Substitutions in a minibinder against a TrmH family RNA methyltransferase

The target is a TrmH family RNA methyltransferase from Bacteroidota, or possibly one domain of it.

Target sequence: MRKITNEELGRPTAGEFAAMAKMPVTVVLDNVRSLQNVGAFFRTGDAFAVEHIALCGITAVPPNRDIHKTALGAELTVPWSYYETTEACIDRLHADGYEVLAVEQVEGAVMLDVFRAAPGVKYALVFGNEVMGVGQSAVDRCDGAIEIPQAGTKHSINVAVSGGVVLWSFFRRIGPGR

Starting binder sequence: QLVTVTLNGGGFPVLTMSKSSFESFRELVNEEKGTDFTDEELKEFLKNAPKSEVAELLRKYLERQ

The two are predicted to dock like this:
Amino acid sequence: MRKITNEELGRPTAGEFAAMAKMPVTVVLDNVRSLQNVGAFFRTGDAFAVEHIALCGITAVPPNRDIHKTALGAELTVPWSYYETTEACIDRLHADGYEVLAVEQVEGAVMLDVFRAAPGVKYALVFGNEVMGVGQSAVDRCDGAIEIPQAGTKHSINVAVSGGVVLWSFFRRIGPGR
Amino acid sequence: QLVTVTLNGGGFPVLTMSKSSFESFRELVNEEKGTDFTDEELKEFLKNAPKSEVAELLRKYLERQ
Repeated sequence: MRKITNEELGRPTAGEFAAMAKMPVTVVLDNVRSLQNVGAFFRTGDAFAVEHIALCGITAVPPNRDIHKTALGAELTVPWSYYETTEACIDRLHADGYEVLAVEQVEGAVMLDVFRAAPGVKYALVFGNEVMGVGQSAVDRCDGAIEIPQAGTKHSINVAVSGGVVLWSFFRRIGPGR
Repeated sequence: QLVTVTLNGGGFPVLTMSKSSFESFRELVNEEKGTDFTDEELKEFLKNAPKSEVAELLRKYLERQ
């Protein structure tokens, strides 16, 4: 078997991507502190055709050199907005008809491996602070929660890594052309 | 009450904050740039300013909070 070259991948241009159908998923970053994590969410969002990234509270906004180090230009192709509070963001998403789910370890969370994203539903997925997770007031405003089942010794995995796991799970079910 | 500003001449990105926070942001911008913007003049400035300048001003504002 042969490795495919970058030229053979046939990725869309930024203009072609802008015109493409997107996965009906908005990513919400609730006070994410690391610029590397913010950039990783942009890169993963581009890869899975995420519709929008909402940057809330202390979450830094592009352009930023350290965001670019991991986003590698995806911050120019994935639409984004800034909200001073995650709560205001969630309220706006509800007004726009989104089902808002926290990615967090909370009572009554649905395990990701049994969660079934429904066609025709718009989702917003809230990812939290590296230290504190998703704030309790933001969780209280969500329609539900998803938890990644884990068997290791650590309390959690890196938030941007969790973003990749969750977004791939959604993409398999409701990504464009699925 | 929320203030929403579309940056860079329309479309996205969008900035949303409370009216009182927007007024505090205006005070910071006026200090940093030596200007005397009203709220409406600040909205117009943000719509037309380079995204990197807006991002820097916003970062400075958030650091003071």

All structures and effects on binding described here come from computation, not from experiment.

Step 1 changes binder Leu62 to Phe, in the third helix, and the variant ranks worse than the starting design. Leu62 rests against target Tyr82, whereas the Phe variant cannot be placed on the target with confidence. A rigid aromatic ring may fit this spot less well than leucine does.

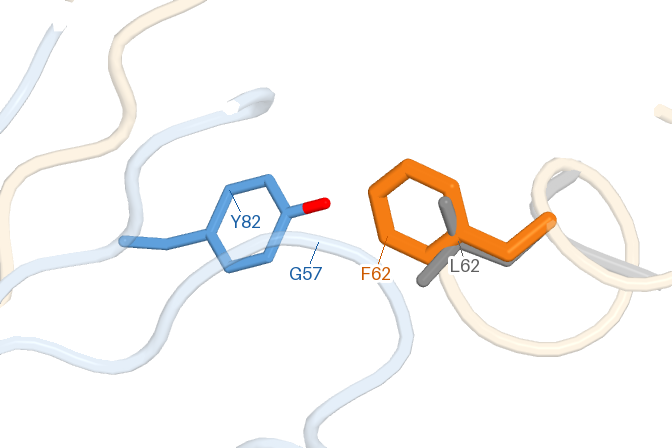
Leu62 to Phe beside target Gly57 and Tyr82, with the old side chain in gray, the new one in orange and target residues in blue. The close-ups each come from a single predicted structure, whose polar contacts are dashed; the description keeps to bonds found in a majority of the models.

Step 2 combines Met17 to Ser, in the second strand, with Arg59 to Lys, in the third helix. Predicted binding is far weaker than for the start. Met17 lies against target Glu84, while Arg59 has no consistent partner. The variant has no reliable binding mode. Shortening residue 17 plausibly removes useful packing, but the two effects cannot be separated.

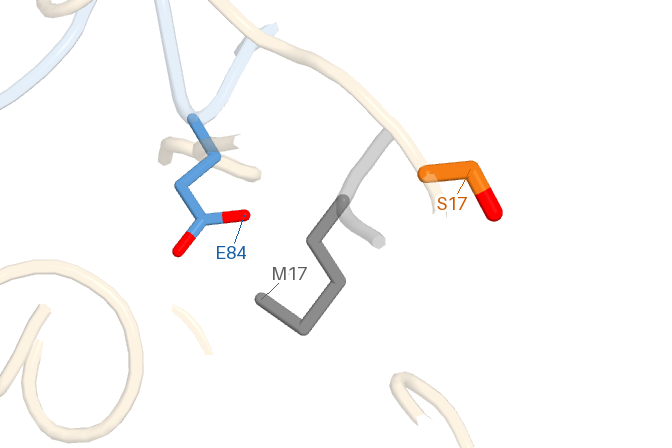
Met17 to Ser near target Glu84, with the variant superimposed on the earlier design's pose.

In step 3, Phe12 to Leu, in the loop before the second strand, accompanies Arg59 to Ile. The pair scores far below the start. Phe12 originally touches target Pro79, and the variant's position is too uncertain to show what replaces that contact. Either substitution could be responsible.

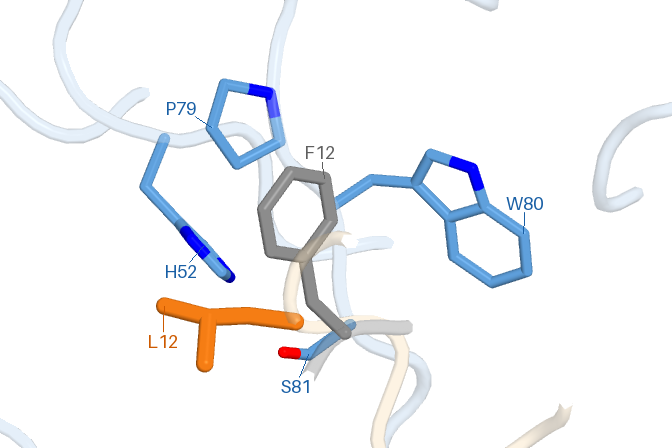
Phe12 to Leu, overlaid on the earlier pose, with target His52, Pro79, Trp80 and Ser81.

Step 4 introduces Leu2 to Asp, in the first strand, and Phe12 to Tyr, and computed binding goes down. Leu2 only grazes target Ala88, and no dependable arrangement emerges for the variant. Both substitutions add polarity near nonpolar target residues, a charge near Ala88 and a hydroxyl near Pro79, which may be unfavorable.

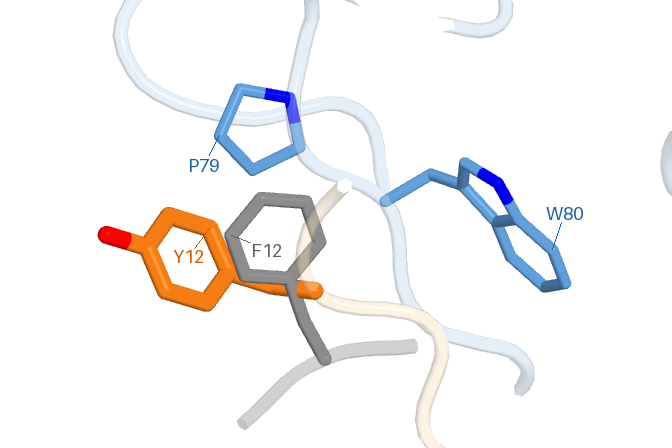
Phe12 to Tyr beside target Pro79 and Trp80.

With Ala55 to Leu and Arg59 to Gln, both in the third helix, step 5 ranks worse than the start. Ala55 makes glancing contact with the target loop at Val61, Pro62 and Pro63. Leucine might crowd that loop, although the variant's placement is unresolved and the loss of arginine could also matter.

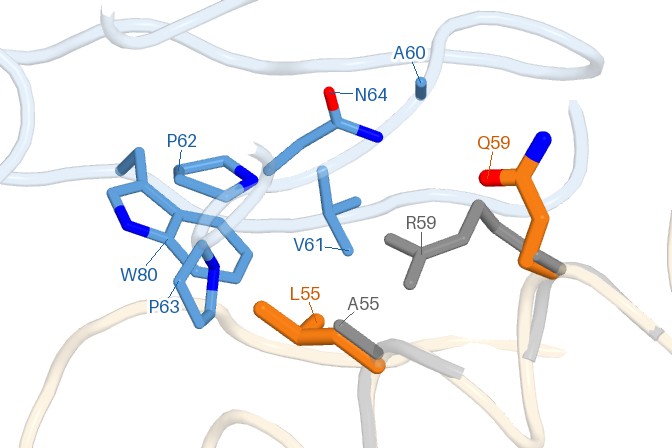
Ala55 to Leu and Arg59 to Gln, overlaid on the earlier pose, with target Ala60 through Asn64 and Trp80.

Step 6 pairs Phe12 to Met with Leu62 to Gly, and predicted binding is much weaker. The old side chains meet target Pro79 and Tyr82, respectively, and the new contacts cannot be assigned. Glycine offers Tyr82 no side chain and tends to destabilize helices, making it a likely contributor, though it is not tested alone.

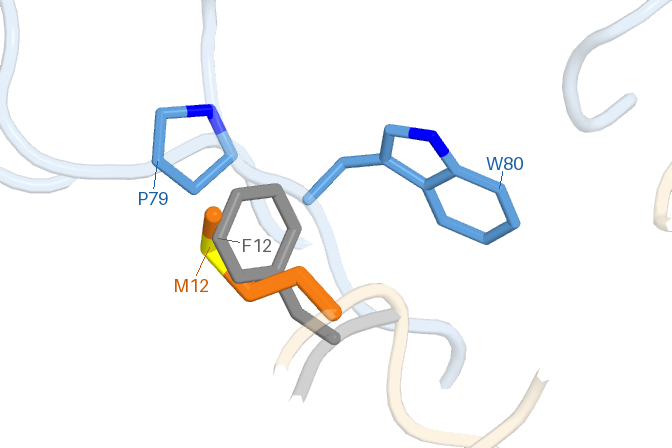
Phe12 to Met beside target Pro79 and Trp80.

Step 7 changes Pro13 to Thr in the binder loop and scores far above the start. Proline simply rests on target Trp80. Threonine instead forms a backbone-to-backbone hydrogen bond with Trp80, lies against target His52 and hydrogen bonds to target Ser81. Nearby, binder Gly11 gains a backbone pairing with Trp80, Val14 gains a backbone hydrogen bond to Ser81, and Phe12 moves from target Pro79 to Trp80. Binder Lys51 loses its contact with target Pro63.

Proline lacks an amide hydrogen and restricts the chain. Replacing it probably lets the loop extend the pairing that the binder's second strand already makes with target Tyr82 and Glu84. This variant becomes the running best.

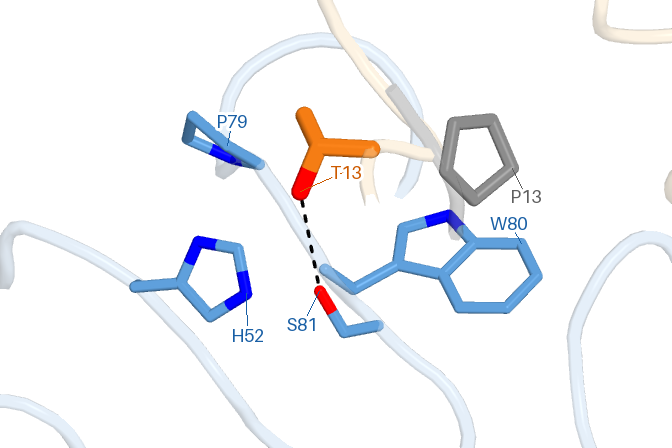
Pro13 to Thr among target His52, Pro79, Trp80 and Ser81.

In step 8, Thr13 to Ile comes with Thr16 to Pro, and computed binding falls sharply from the running best. Thr16, in the second strand, pairs with the backbone of target Tyr82 and Glu84 and leans on Tyr83. The variant adopts no trustworthy pose. Proline would be expected to interrupt this strand pairing, although a cost from Ile13 cannot be excluded.

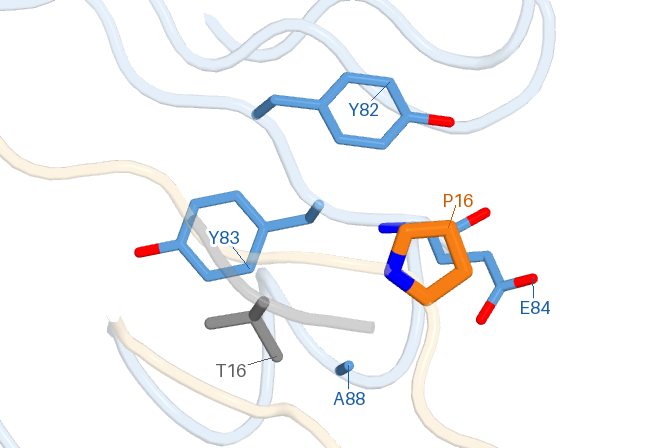
Thr16 to Pro, overlaid on the earlier pose, with target Tyr82, Tyr83, Glu84 and Ala88.

Step 9 makes Thr13 to Val and, in the first helix, Ser21 to Thr. The variant ranks better than the running best. Val13 gives up the hydrogen bond to target Ser81 but keeps the His52 packing and the Trp80 backbone bond, so the hydroxyl appears dispensable. Thr21 retains serine's hydrogen bond to target Glu84 and adds packing against it, presumably through the extra methyl group. Both substitutions are carried forward.

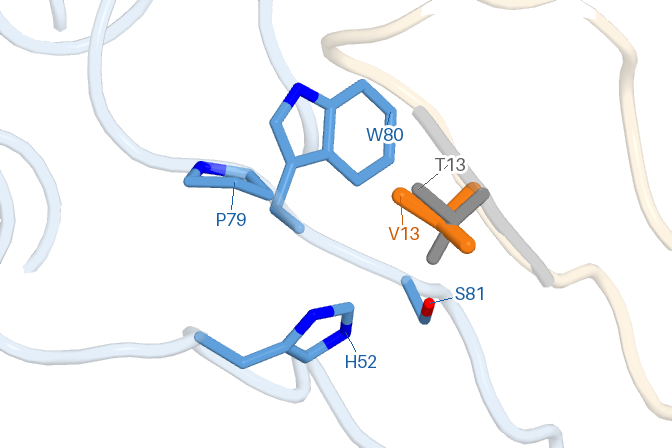
Thr13 to Val among target His52, Pro79, Trp80 and Ser81.

Leu58 to Gly, the only substitution in step 10, makes predicted binding far weaker. Leu58 reaches from the third helix to target Val61 and Tyr82, and without it the binder has no well-defined position. Lost hydrophobic contact, perhaps with a less stable helix, is the likely cause. Leu58 stays.

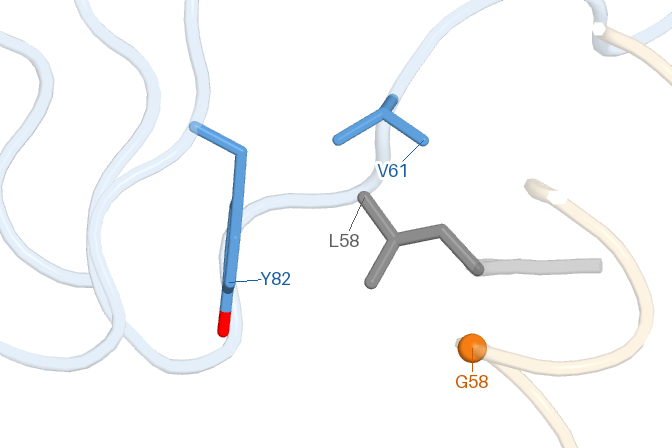
Leu58 to Gly beside target Val61 and Tyr82.

Step 11 combines Phe12 to Ile with Thr16 to Ser, and computed binding goes up by a large margin. Phe12 by now touches target Trp80 and Ser81, whereas Ile12 touches only Trp80. Ser16 preserves threonine's backbone bonds to target Tyr82 and Glu84 and its contact with Tyr83. Elsewhere, binder Thr6 gains a hydrogen bond to target Arg92 and Val14 settles against Ser81 and Tyr83, while binder Leu15 leaves Tyr82. The smaller side chains may let the strands seat more favorably, but neither can be credited alone. Both enter the running best.

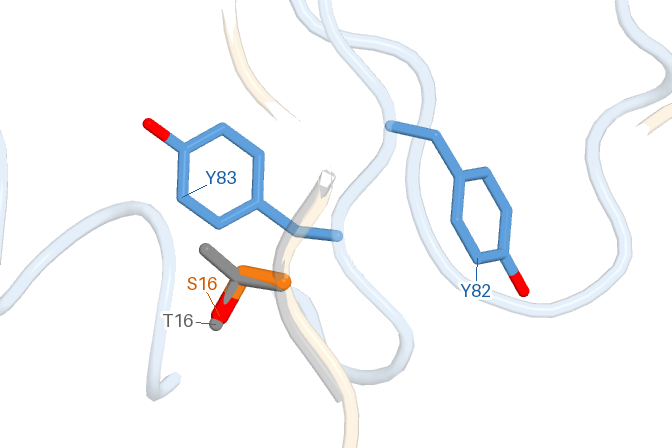
Thr16 to Ser beside target Tyr82 and Tyr83.

Step 12 returns Val13 to Thr and scores far below the running best. Valine packs against target His52 and pairs with the Trp80 backbone, while the threonine variant cannot be positioned reliably. The two side chains are similar in shape, suggesting that a nonpolar one suits this version of the interface. Threonine is accommodated in step 7, however, and the contacts do not explain the size of the drop.

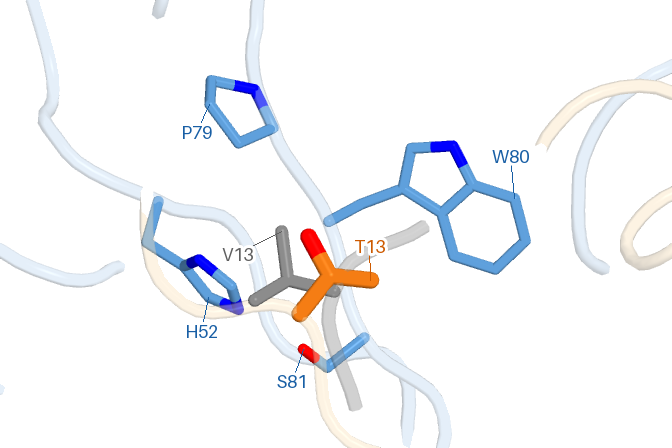
Val13 to Thr, overlaid on the earlier pose, with target His52, Pro79, Trp80 and Ser81.

In step 13, Gly11 to Asp in the loop and Glu63 to Arg in the third helix together rank far worse. Gly11 pairs with the backbone of target Trp80 and Glu63 brushes target Asn64, but neither replacement holds a steady contact. The bond from binder Thr6 to target Arg92 also disappears. Glycine may permit a loop shape that aspartate disfavors, though Arg63 could share the cost. Neither is kept.

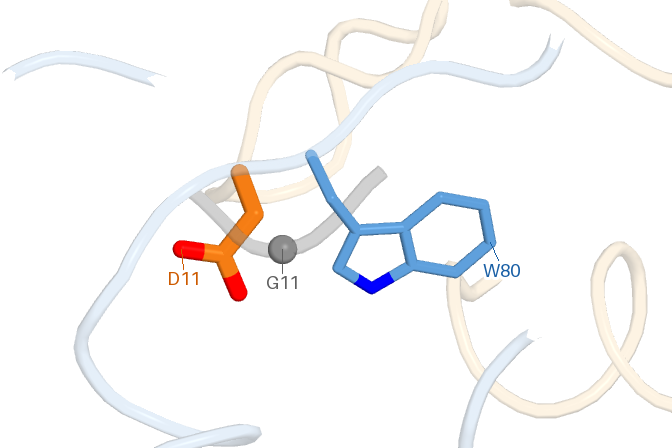
Gly11 to Asp beside target Trp80.

Step 14 couples Val13 to Thr with Val14 to Glu, and predicted binding is about unchanged. Thr13 keeps the His52 and Trp80 contacts and adds a further hydrogen bond to the target's Trp80 backbone. Glu14 retains the backbone pairing with target Tyr82. It exchanges valine's bond to Ser81 and packing against Ser81, Tyr83 and Arg92 for a hydrogen bond to Tyr83 and a salt bridge with Arg92, which loses its bond to binder Thr6. Because Thr13 alone is costly in step 12, Glu14 appears to compensate, plausibly through the salt bridge. The running best keeps both valines.

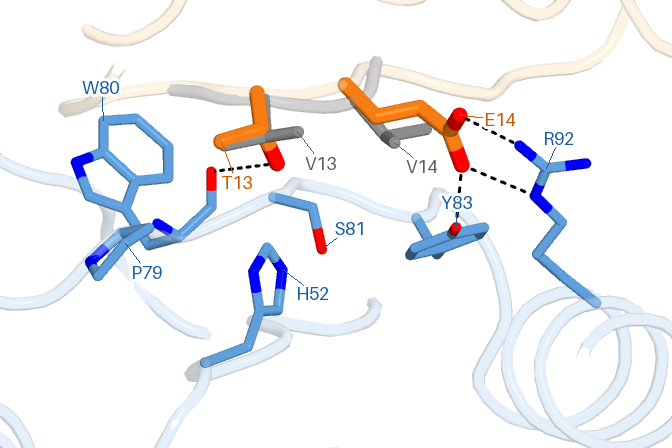
Val13 to Thr and Val14 to Glu with target His52, Pro79, Trp80, Ser81, Tyr83 and Arg92.

Step 15 changes Ala55 to Asn, and computed binding goes down steeply. In the running best Ala55 sits against target Trp80, and asparagine does too. Binder Leu15 regains contact with target Tyr82, while Thr6 loses its bond to target Arg92. A larger, polar side chain may be poorly satisfied beside the indole ring and shift the binder, although the contacts explain this only in part. Ala55 is retained.

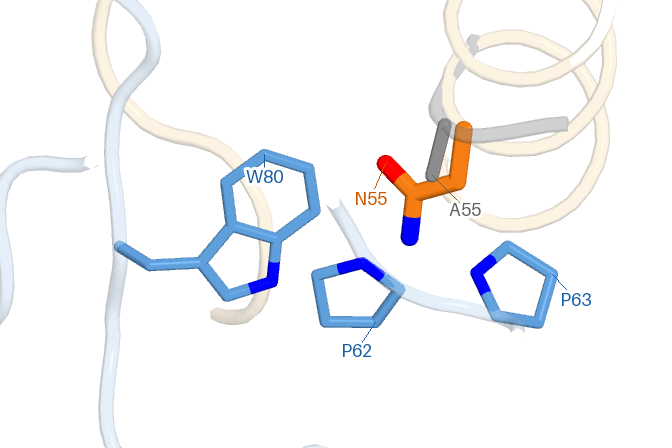
Ala55 to Asn beside target Pro62, Pro63 and Trp80.

The best design overall is that of step 11, which ranks far better than the start and has a confidently predicted interface. Its net substitutions are Phe12 to Ile, Pro13 to Val, Thr16 to Ser and Ser21 to Thr.

Final binder sequence: QLVTVTLNGGGIVVLSMSKSTFESFRELVNEEKGTDFTDEELKEFLKNAPKSEVAELLRKYLERQ

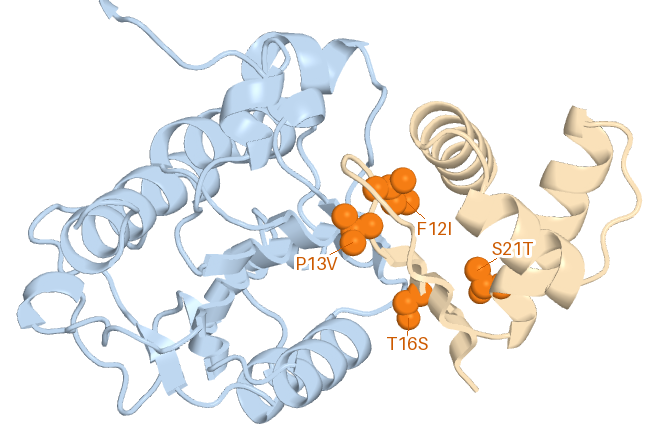
The whole final complex, with the target in pale blue, the binder in pale orange and side chains that differ from the start as orange spheres.

The predictions favor a binder whose residues 11 to 18 run along target Trp80 to Glu84, with backbone hydrogen bonds from positions 11, 13, 14, 16 and 18. The preferred combination has glycine at 11, isoleucine at 12 against Trp80, valine at 13 against His52 and a small serine at 16. Position 14 meets target Tyr83 and Arg92 with valine or, alongside Thr13, with glutamate. Binder Met17, Ser18 and Thr21 supply packing and hydrogen bonds around target Glu84, and Thr6 provides a polar partner for Arg92.

On the binder's third helix, the predictions favor a small alanine at 55 against target Trp80 and leucines at 58 and 62 over target Val61 and Tyr82. Binder Arg59 ends up packing against target Pro63 and bonding to its backbone, although its contribution is never isolated. They disfavor proline in the pairing segment, glycine in place of these helix leucines, phenylalanine at 62 and asparagine at 55. Aspartate at 11 is also suspect, but the evidence against it, as against Pro16 and Gly62, comes only from paired substitutions.